The target is a restriction endonuclease from Bacillota.

Target sequence: MQEEADAEFNHNDFIQQAKSMVEDAIGHLDPWEMQDLVAGILRAMGYQVRVSPKGPDGGVDILAHKDAFGFEKPVVKVQVKHRKDTSSAPEIQQLLGASPMGGSCIFVATGGFKSTAVKVAQQNDVKLIDLPGLADLLTDWYESLPNETKALIPMKKVYVPFK

Starting antibody Fv, with the heavy and light chains each numbered sequentially: VH: EVQLVESGGGLVQPGGSLRLSCATSGYTLKHPHIHWVRQAPGKGLEWVASIDRVLEIKNYNQRFKGRFTISLDKSKRTAYLQMNSLRAEDTAVYYCASEEDRLLLYWGQGTLVTVSS VL: DIQMTQSPSSLSASVGDRVTITCRASQSLSYDSKNYLHWYQQKPGKAPKVLISYGSNLQSGVPSRFSGSGSGTDFTLTISSLQPEDFATYYCQHSLYLPYTFGQGTKVEIK

A model of the two together, with the target as the first chain:
């Protein structure tokens, strides 16, 4: 590793700063931009995605499908909560019960989740994504994002030398 | 490079159970989906199930009516296919494959399952 | 589910022959200007190997004598000059939606 006390540049500090900057950039999005970001990431992963025209709180914000048409089962129901407060067990259960019935569920909450919500999600196979997890997904999938999704949070990779 | 290695095949009696493993290495984020595909002796290819290794979303061929379950152990980079209530027609070579952009691009060598009394 | 039918089921050919294999889907595989149809080669005791993706895209490392054409429901795999290593079984497969399905296969044998 590099020298400790006198290093002006620490690779771990740079990595943490970069991740913090990505999280901050995500935090500045409005709720509709947040839905578009999540939808773009899902598209990069190979899902066909439809975002609700009524905005964030129609019960299900995003429908994702493995089929190219976006009309066939199986369906992935996605809820996005872009706020500081933690998400609760009743909110997870609302997603599970939302139309269409059945399918898989993903809950994205930038404020994170209460421990009771985590338990409900584990019991019902709901994928939970918090702000650090979303930032990791964004950076991991960035090069495969649609251009309009990249435009929400413009980023570039840089090479950083190691000693 | 992505590599997949299946294991856990063997001889089992009708009504029995078997768990197949698909150990993965060289995985990149471009390959979020792992699939199981089978091929009965002298027959064609049949898709069985898939799992998203990032989101853990699972999909199944309905022909198997819940007899098969796909799962993932991220710490071991291994996908599993649990097969229950096995029948003679389940005799096949079982492949795991990694998907890139809806294309089953990387395949393991397969593991043989024989269901016979 | 989409049914995939290949023709012929088998054929015999000599080294140097031009070979064509057709694949018909029970519904269109075209969406958003892409054809969700792929071609695989499988040799005995081996896993399938991708030759052609999205109807016509030659995969890296696949010889240029292989080509794919067609759209919608009808697709063709062509081998312009058959080589000894091309004696294998060929499959078409769609990835438009789940379940993914394969054609029954076309076995190419030595005449």
């Amino acid at each position: 590793m590099q020298e400790e006390a006198d290093a002006e540049f620490n690779h771990n500090d740079f990595i943490q700063q970069a991740k913090s900057m990505v999280e901050d950039a995500i935090g500045h999005l409005d709720p509709w931009e947040m839905q578009d970001l999540v939808a773009g990431i899902l598209r990069a992963m190979g899902y066909q995605v439809r975002v609700s025209p009524k905005g964030p709180d129609g019960g299900v914000d995003i429908l994702a499908h493995k089929d190219a048409f976006g009309f066939e089962k199986p369906v992935v129901k996605v809820q996005v909560k872009h706020r500081k407060d933690t998400s609760s067990a009743p909110e997870i259960q609302q997603l599970l019960g939302a139309s269409p019935m059945g399918g898989s569920c993903i809950f994205v909450a930038t404020g994170g989740f209460k421990s009771t919500a985590v338990k409900v999600a584990q019991q019902n196979d709901v994928k939970l994504i918090d702000l650090p997890g979303l930032a990791d997904l964004l950076t991991d999938w960035y090069e495969s994002l649609p251009n309009e999704t990249k435009a929400l949070i413009p980023m570039k990779k840089v090479y950083v030398p190691f000693k | 490079e992505v590599q997949l290695v299946e294991s856990g095949g063997g001889l089992v009696q009708p009504g029995g159970s078997l768990r197949l493993s698909c150990a993965t290495s060289g995985y990149t984020l471009k390959h979020p989906h792992i699939h199981w595909v089978r091929q009965a002796p002298g027959k064609g290819l049949e898709w069985v199930a898939s799992i998203d290794r990032v989101l853990e979303i699972k999909n199944y061929n309905q022909r198997f009516k819940g007899r098969f379950t796909i799962s993932l152990d991220k710490s071991k980079r291994t996908a599993y296919l649990q097969m229950n209530s096995l029948r003679a027609e389940d005799t096949a070579v079982y492949y795991c494959a990694s998907e890139e952009d809806r294309l089953l691009l990387y395949w393991g060598q397969g593991t043989l399952v024989t269901v016979s009394s | 589910d989409i049914q995939m039918t290949q023709s012929p089921s088998s054929l015999s050919a000599s080294v140097g022959d031009r070979v064509t294999i057709t694949c018909r889907a029970s519904q269109s595989l075209s969406y958003d200007s892409k054809n969700y149809l792929h071609w695989y080669q499988q040799k005995p005791g081996k896993a399938p190997k991708v030759l052609i993706s999205y109807g016509s895209n030659l995969q890296s490392g696949v010889p240029s004598r292989f080509s794919g054409s067609g759209s919608g429901t009808d697709f063709t795999l062509t081998i312009s000059s058959l080589q000894p290593e091309d004696f294998a079984t060929y499959y078409c497969q769609h990835s438009l939606y789940l379940p993914y399905t394969f054609g029954q296969g076309t076995k190419v044998e030595i005449k």

All structures and binding effects described here are predicted by computation, and none has been measured.

## Design 1: heavy H33F

With heavy H33F, the design ranks far better than the starting sequence. Heavy His33, in CDR-H1, lies against target Tyr47 and Lys66 and hydrogen-bonds to the backbone of target Met45. Phenylalanine gives up that bond but keeps both neighbors, and its nonpolar ring may better suit the tyrosine ring and the lysine's hydrocarbon stem. Heavy Arg102 also gains a hydrogen bond to the target Asp67 backbone and contact with Ala68, which light Leu96 releases. This design becomes the parent sequence.

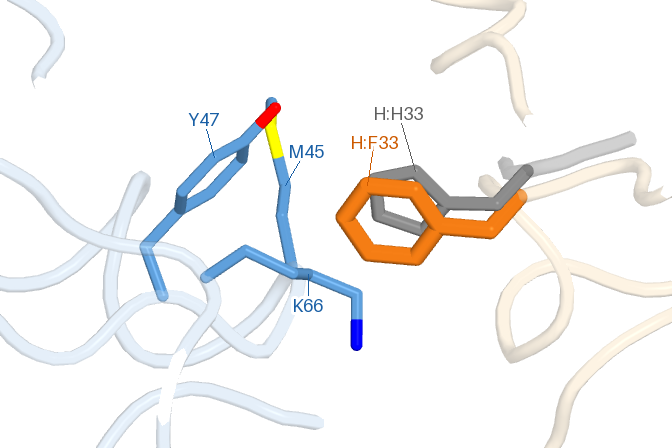
Heavy H33F with target Met45, Tyr47 and Lys66; close-ups show the old side chain in gray, the new in orange and target residues in blue. The close-ups each come from a single predicted structure, whose polar contacts are dashed; the text follows the consensus of the predictions, so the two can differ.

## Design 2: heavy I57V and light Y97K

Heavy I57V and light Y97K together outperform the parent sequence in silico. In CDR-H2, the smaller valine retains target Val76 and Ser104 but no longer reaches Ile106. In CDR-L3, lysine stays against target Asp67 and Glu72, loses the tyrosine's contact with Phe69 and forms a salt bridge with Glu72. A positive charge plausibly suits this acidic loop, although neither mutation is tested alone. Both are carried forward.

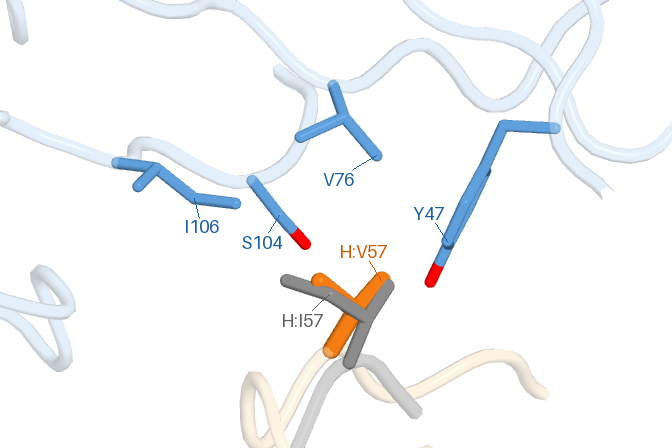
Heavy I57V with target Tyr47, Val76, Ser104 and Ile106.

## Design 3: heavy F33M and L55V

Combining heavy F33M and L55V gives a design that ranks far worse. Methionine only grazes target Tyr47 and Lys66, where the phenylalanine ring sat firmly, and light Tyr100 loses its hydrogen bond to Lys66. Valine at heavy 55, in CDR-H2, still meets target Met45 and Ile106, as leucine did. The visible damage centers on position 33, but either mutation could contribute. The parent sequence stays.

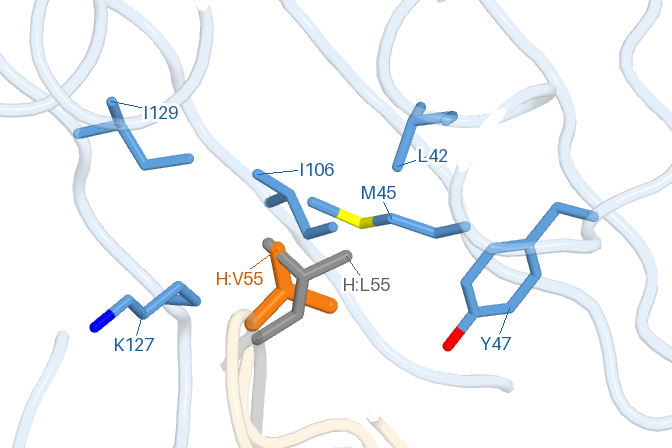
Heavy L55V with target Leu42, Met45, Tyr47, Ile106, Lys127 and Ile129.

## Design 4: light Y31N

Light Y31N leaves the ranking essentially unchanged. The CDR-L1 tyrosine rests against target Ala68 and Phe69, whereas asparagine touches only Phe69. Heavy Pro32 and Val54 pick up contacts with target Met45 and Trp141, respectively, while heavy Glu56 loses its salt bridge to target Lys127. These shifts may offset one another, and a ring at light 31 appears dispensable. The mutation is not kept.

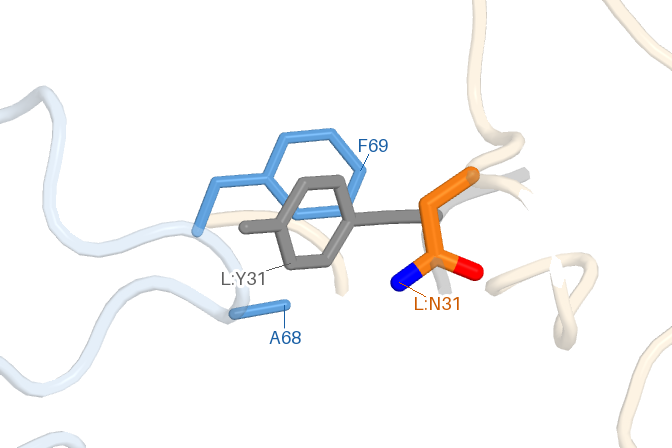
Light Y31N with target Ala68 and Phe69.

## Design 5: light Y100M

The light Y100M design underperforms the parent sequence in silico. Light Tyr100, in CDR-L3, hydrogen-bonds to target Lys66. Methionine has no hydroxyl to offer the lysine and makes no lasting contact with the target, which may explain the decline. Tyrosine is retained.

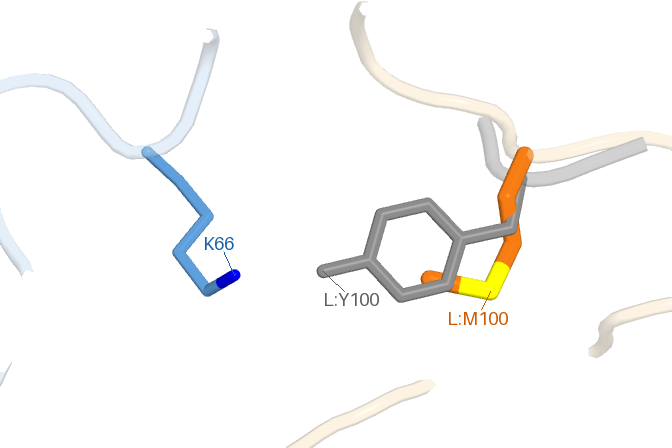
Light Y100M with target Lys66.

## Design 6: heavy F33M and light Y36G

Paired with light Y36G, heavy F33M ranks far worse than the parent sequence. Methionine again only brushes target Tyr47 and Lys66, and the bond from light Tyr100 to Lys66 again disappears. Glycine removes the CDR-L1 side chain that leaned on target Ala68, although light Leu96 now touches that residue. Two poor results cast suspicion on methionine, but neither isolates it. Both mutations are discarded.

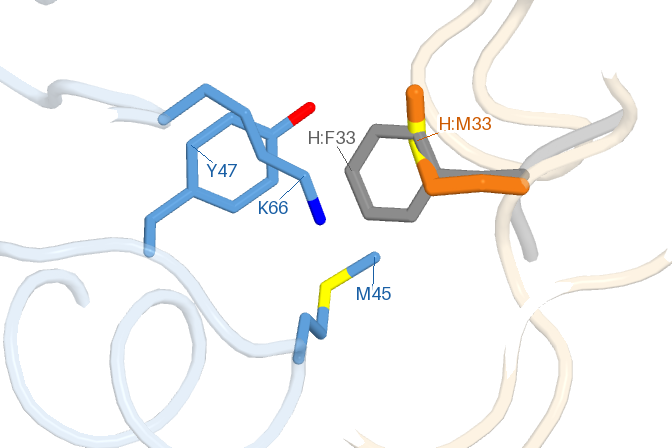
Heavy F33M with target Met45, Tyr47 and Lys66.

## Design 7: light Y100W

Light Y100W ranks worse than the parent sequence. Tryptophan lies against target Lys66 but does not reproduce the tyrosine's hydrogen bond. Taken with the methionine result, this suggests that a well-placed hydroxyl is worth more here than nonpolar bulk. The parent sequence is unchanged.

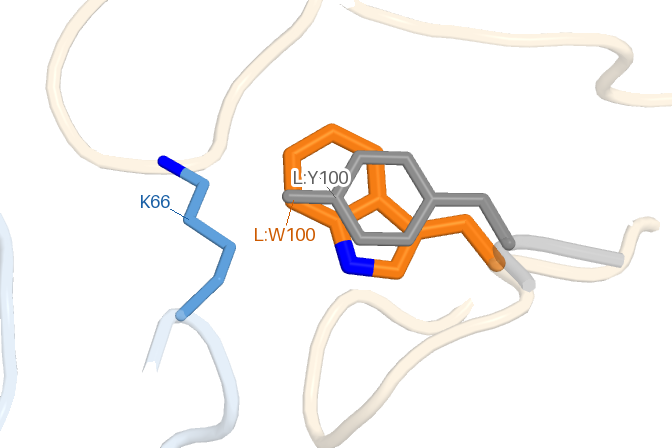
Light Y100W with target Lys66.

## Design 8: light K97N and L98Q

The double mutation light K97N and L98Q underperforms by a wide margin in silico. Asparagine remains beside target Asp67 and Glu72, but the salt bridge to Glu72 becomes a hydrogen bond from a neutral group. Glutamine replaces the leucine's close fit against target Lys66 with glancing contacts to Lys66, Lys73 and Pro74. CDR-L3 thus loses charge pairing and nonpolar packing at once, and their costs cannot be separated. Neither mutation is adopted.

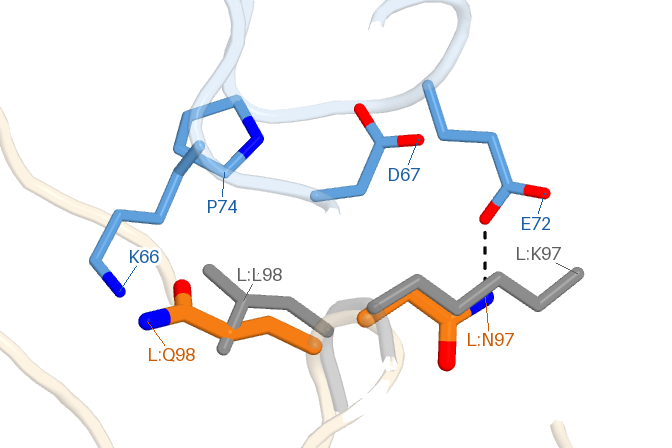
Light K97N and L98Q with target Lys66, Asp67, Glu72 and Pro74.

## Design 9: heavy F33V

Heavy F33V ranks about level with the parent sequence. Valine loses target Tyr47 and scarcely reaches Lys66, and the hydrogen bond from light Tyr100 is gone. Possible compensation comes from heavy Leu55, which now meets target Leu42, and heavy Arg102, whose positive charge no longer crowds Lys66. Neither the ring nor the Tyr100 bond is therefore indispensable in every setting, and contacts alone do not explain why the methionine designs fare so much worse. Phenylalanine stays.

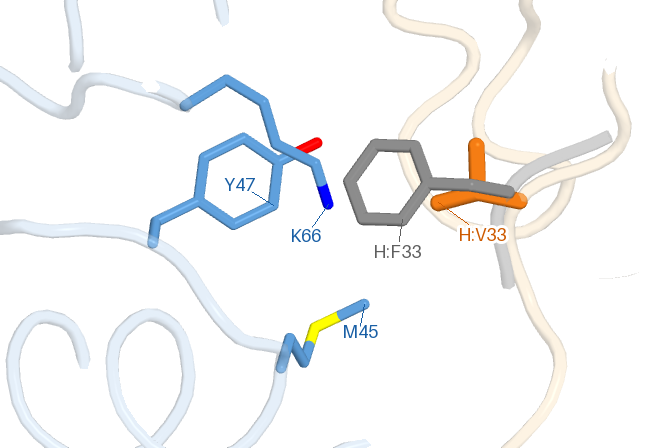
Heavy F33V with target Met45, Tyr47 and Lys66.

## Design 10: heavy D52S

With heavy D52S, the design ranks far worse. Heavy Asp52, in CDR-H2, hydrogen-bonds to target Tyr47. The serine design yields no reliable model of the complex, so its contacts cannot be read. Serine may be too short to reach the tyrosine, but this is conjecture. The mutation is dropped.

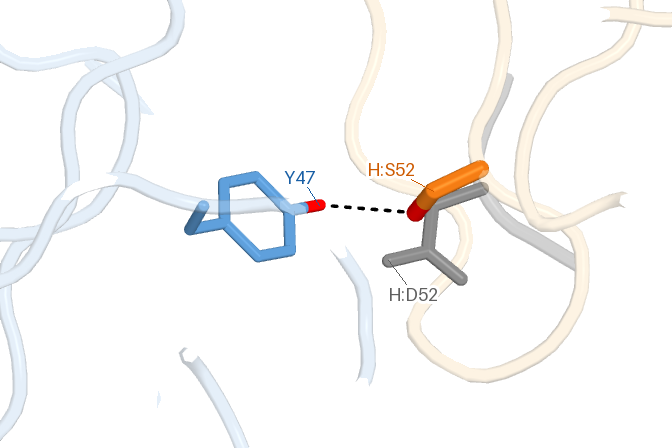
Heavy D52S with target Tyr47.

## Design 11: heavy K58L

The parent sequence outperforms heavy K58L in silico. The CDR-H2 lysine forms a salt bridge with target Asp125, whereas leucine merely skims target Ser104. A nonpolar side chain offers the carboxylate no partner, which probably contributes to the decline. Lysine is retained.

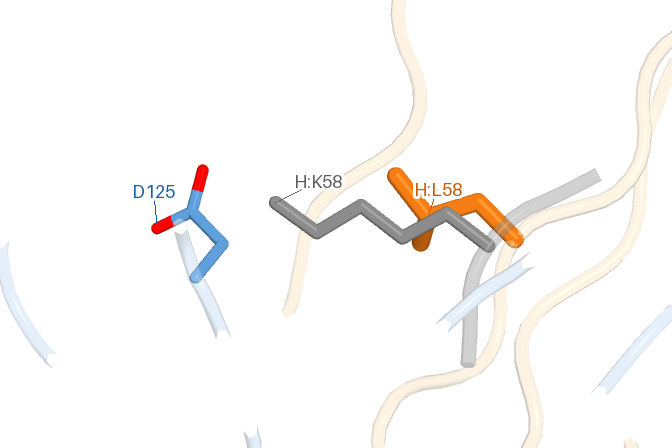
Heavy K58L with target Asp125.

## Design 12: heavy L55I

Heavy L55I ranks worse despite its conservative chemistry. Isoleucine keeps the leucine's contacts with target Met45 and Ile106 and adds Tyr47, but neighboring heavy Glu56 loses its salt bridge to target Lys127. That loss was tolerated in design 4, so it is at most a partial explanation. Isoleucine and valine both branch close to the backbone, a shape that may fit this site less well. Leucine remains.

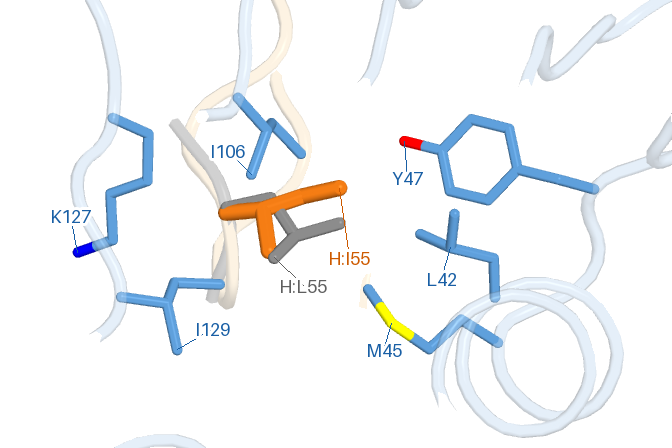
Heavy L55I with target Leu42, Met45, Tyr47, Ile106, Lys127 and Ile129.

## Design 13: light Y31W

Light Y31W makes no appreciable difference to the ranking. Tryptophan preserves the contacts with target Ala68 and Phe69, extends to Phe71 and hydrogen-bonds to the Ala68 backbone. Meanwhile, heavy Lys58 loses its salt bridge to target Asp125 and heavy Asn59 leaves target Pro74, perhaps canceling the local gain. Light 31 appears to accept both smaller and larger side chains. The parent sequence stands.

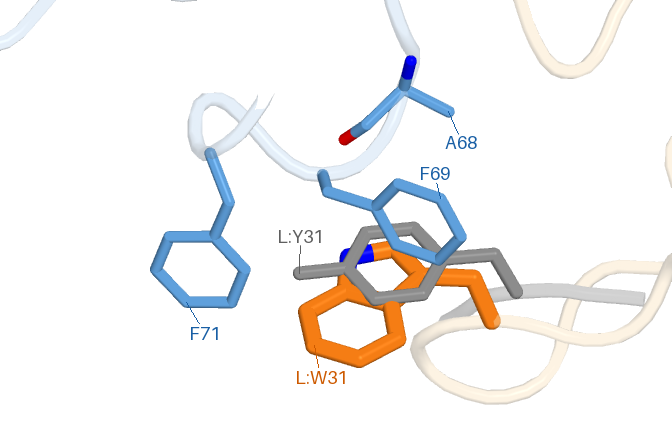
Light Y31W with target Ala68, Phe69 and Phe71.

## Design 14: heavy D52E

The heavy D52E design underperforms in silico. Glutamate still hydrogen-bonds to target Tyr47 and also presses against it, while heavy Glu56 and Asn59 lose their respective contacts with target Lys127 and Pro74. The additional methylene may force CDR-H2 to adjust in order to keep the bond. The mutation is not carried forward.

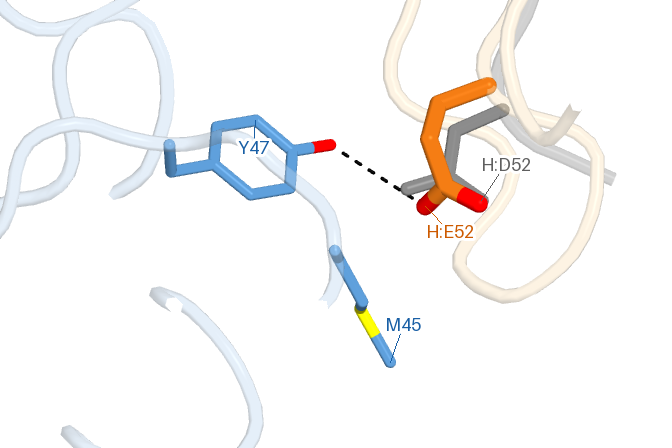
Heavy D52E with target Met45 and Tyr47.

## Design 15: light L96K

Light L96K ranks far worse than the parent sequence. Like leucine, the CDR-L3 lysine forms a main-chain hydrogen bond with target Ala68 and lies against Phe69. Heavy Arg102 trades its hydrogen bond to the target Asp67 backbone for one to the Gly46 backbone. These modest changes do not account for so large a drop, though placing a charge beside a hydrophobic ring may be costly. Leucine is kept.

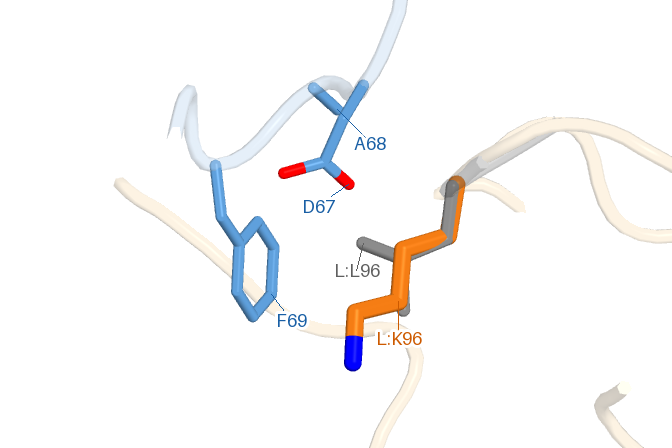
Light L96K with target Asp67, Ala68 and Phe69.

## Design 16: heavy D52N

Heavy D52N outperforms the parent sequence in silico. Asparagine preserves the hydrogen bond to target Tyr47, and no other contact changes. It matches aspartate in length, unlike serine or glutamate, and its neutral amide may be easier than a carboxylate to shield from water. The mutation is carried forward.

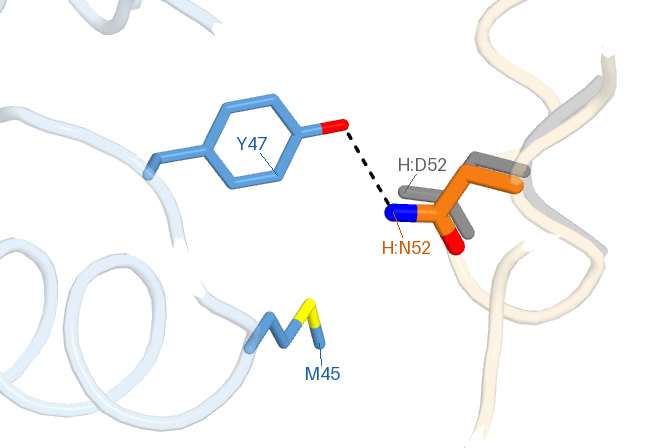
Heavy D52N with target Met45 and Tyr47.

## The final sequence

Design 16 is the best overall, combining heavy H33F, D52N and I57V with light Y97K. It ranks far better than the starting sequence, and its interface is modeled with confidence.

Final sequence: VH: EVQLVESGGGLVQPGGSLRLSCATSGYTLKHPFIHWVRQAPGKGLEWVASINRVLEVKNYNQRFKGRFTISLDKSKRTAYLQMNSLRAEDTAVYYCASEEDRLLLYWGQGTLVTVSS VL: DIQMTQSPSSLSASVGDRVTITCRASQSLSYDSKNYLHWYQQKPGKAPKVLISYGSNLQSGVPSRFSGSGSGTDFTLTISSLQPEDFATYYCQHSLKLPYTFGQGTKVEIK

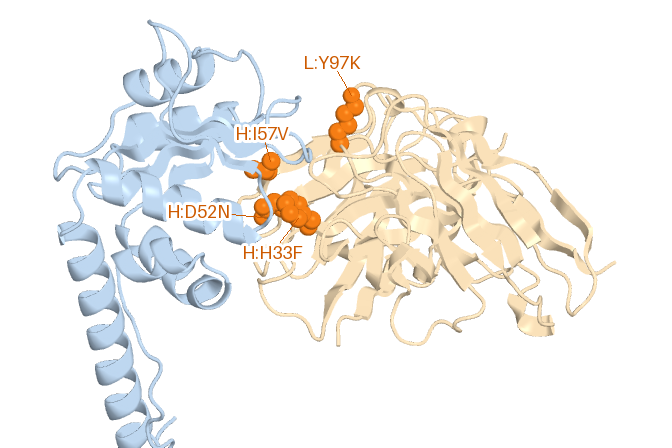
The final complex, with the target in pale blue, the binder in pale orange and side chains that differ from the start as orange spheres.

## What the target asks of a binder

Around target Tyr47 and Lys66, the predictions favor a nonpolar residue at heavy 33, either phenylalanine or valine, although both designs with methionine fare badly. Heavy 52 does best with a hydrogen-bonding side chain of aspartate's length, preferably neutral asparagine. Target Lys66 is further held by a salt bridge from heavy Glu99, the nonpolar light Leu98 and a hydrogen bond from light Tyr100, which neither methionine nor tryptophan adequately replaces.

The models also favor leucine at heavy 55, against target Met45 and Ile106, and at light 96, against Phe69. Lysine suits heavy 58, opposite target Asp125, and apparently light 97, opposite Glu72, though the latter is only changed alongside other mutations. Light 31 is permissive. The predictions argue against lengthening or shortening heavy 52, branching heavy 55 near the backbone, removing the charge at heavy 58 or adding one at light 96.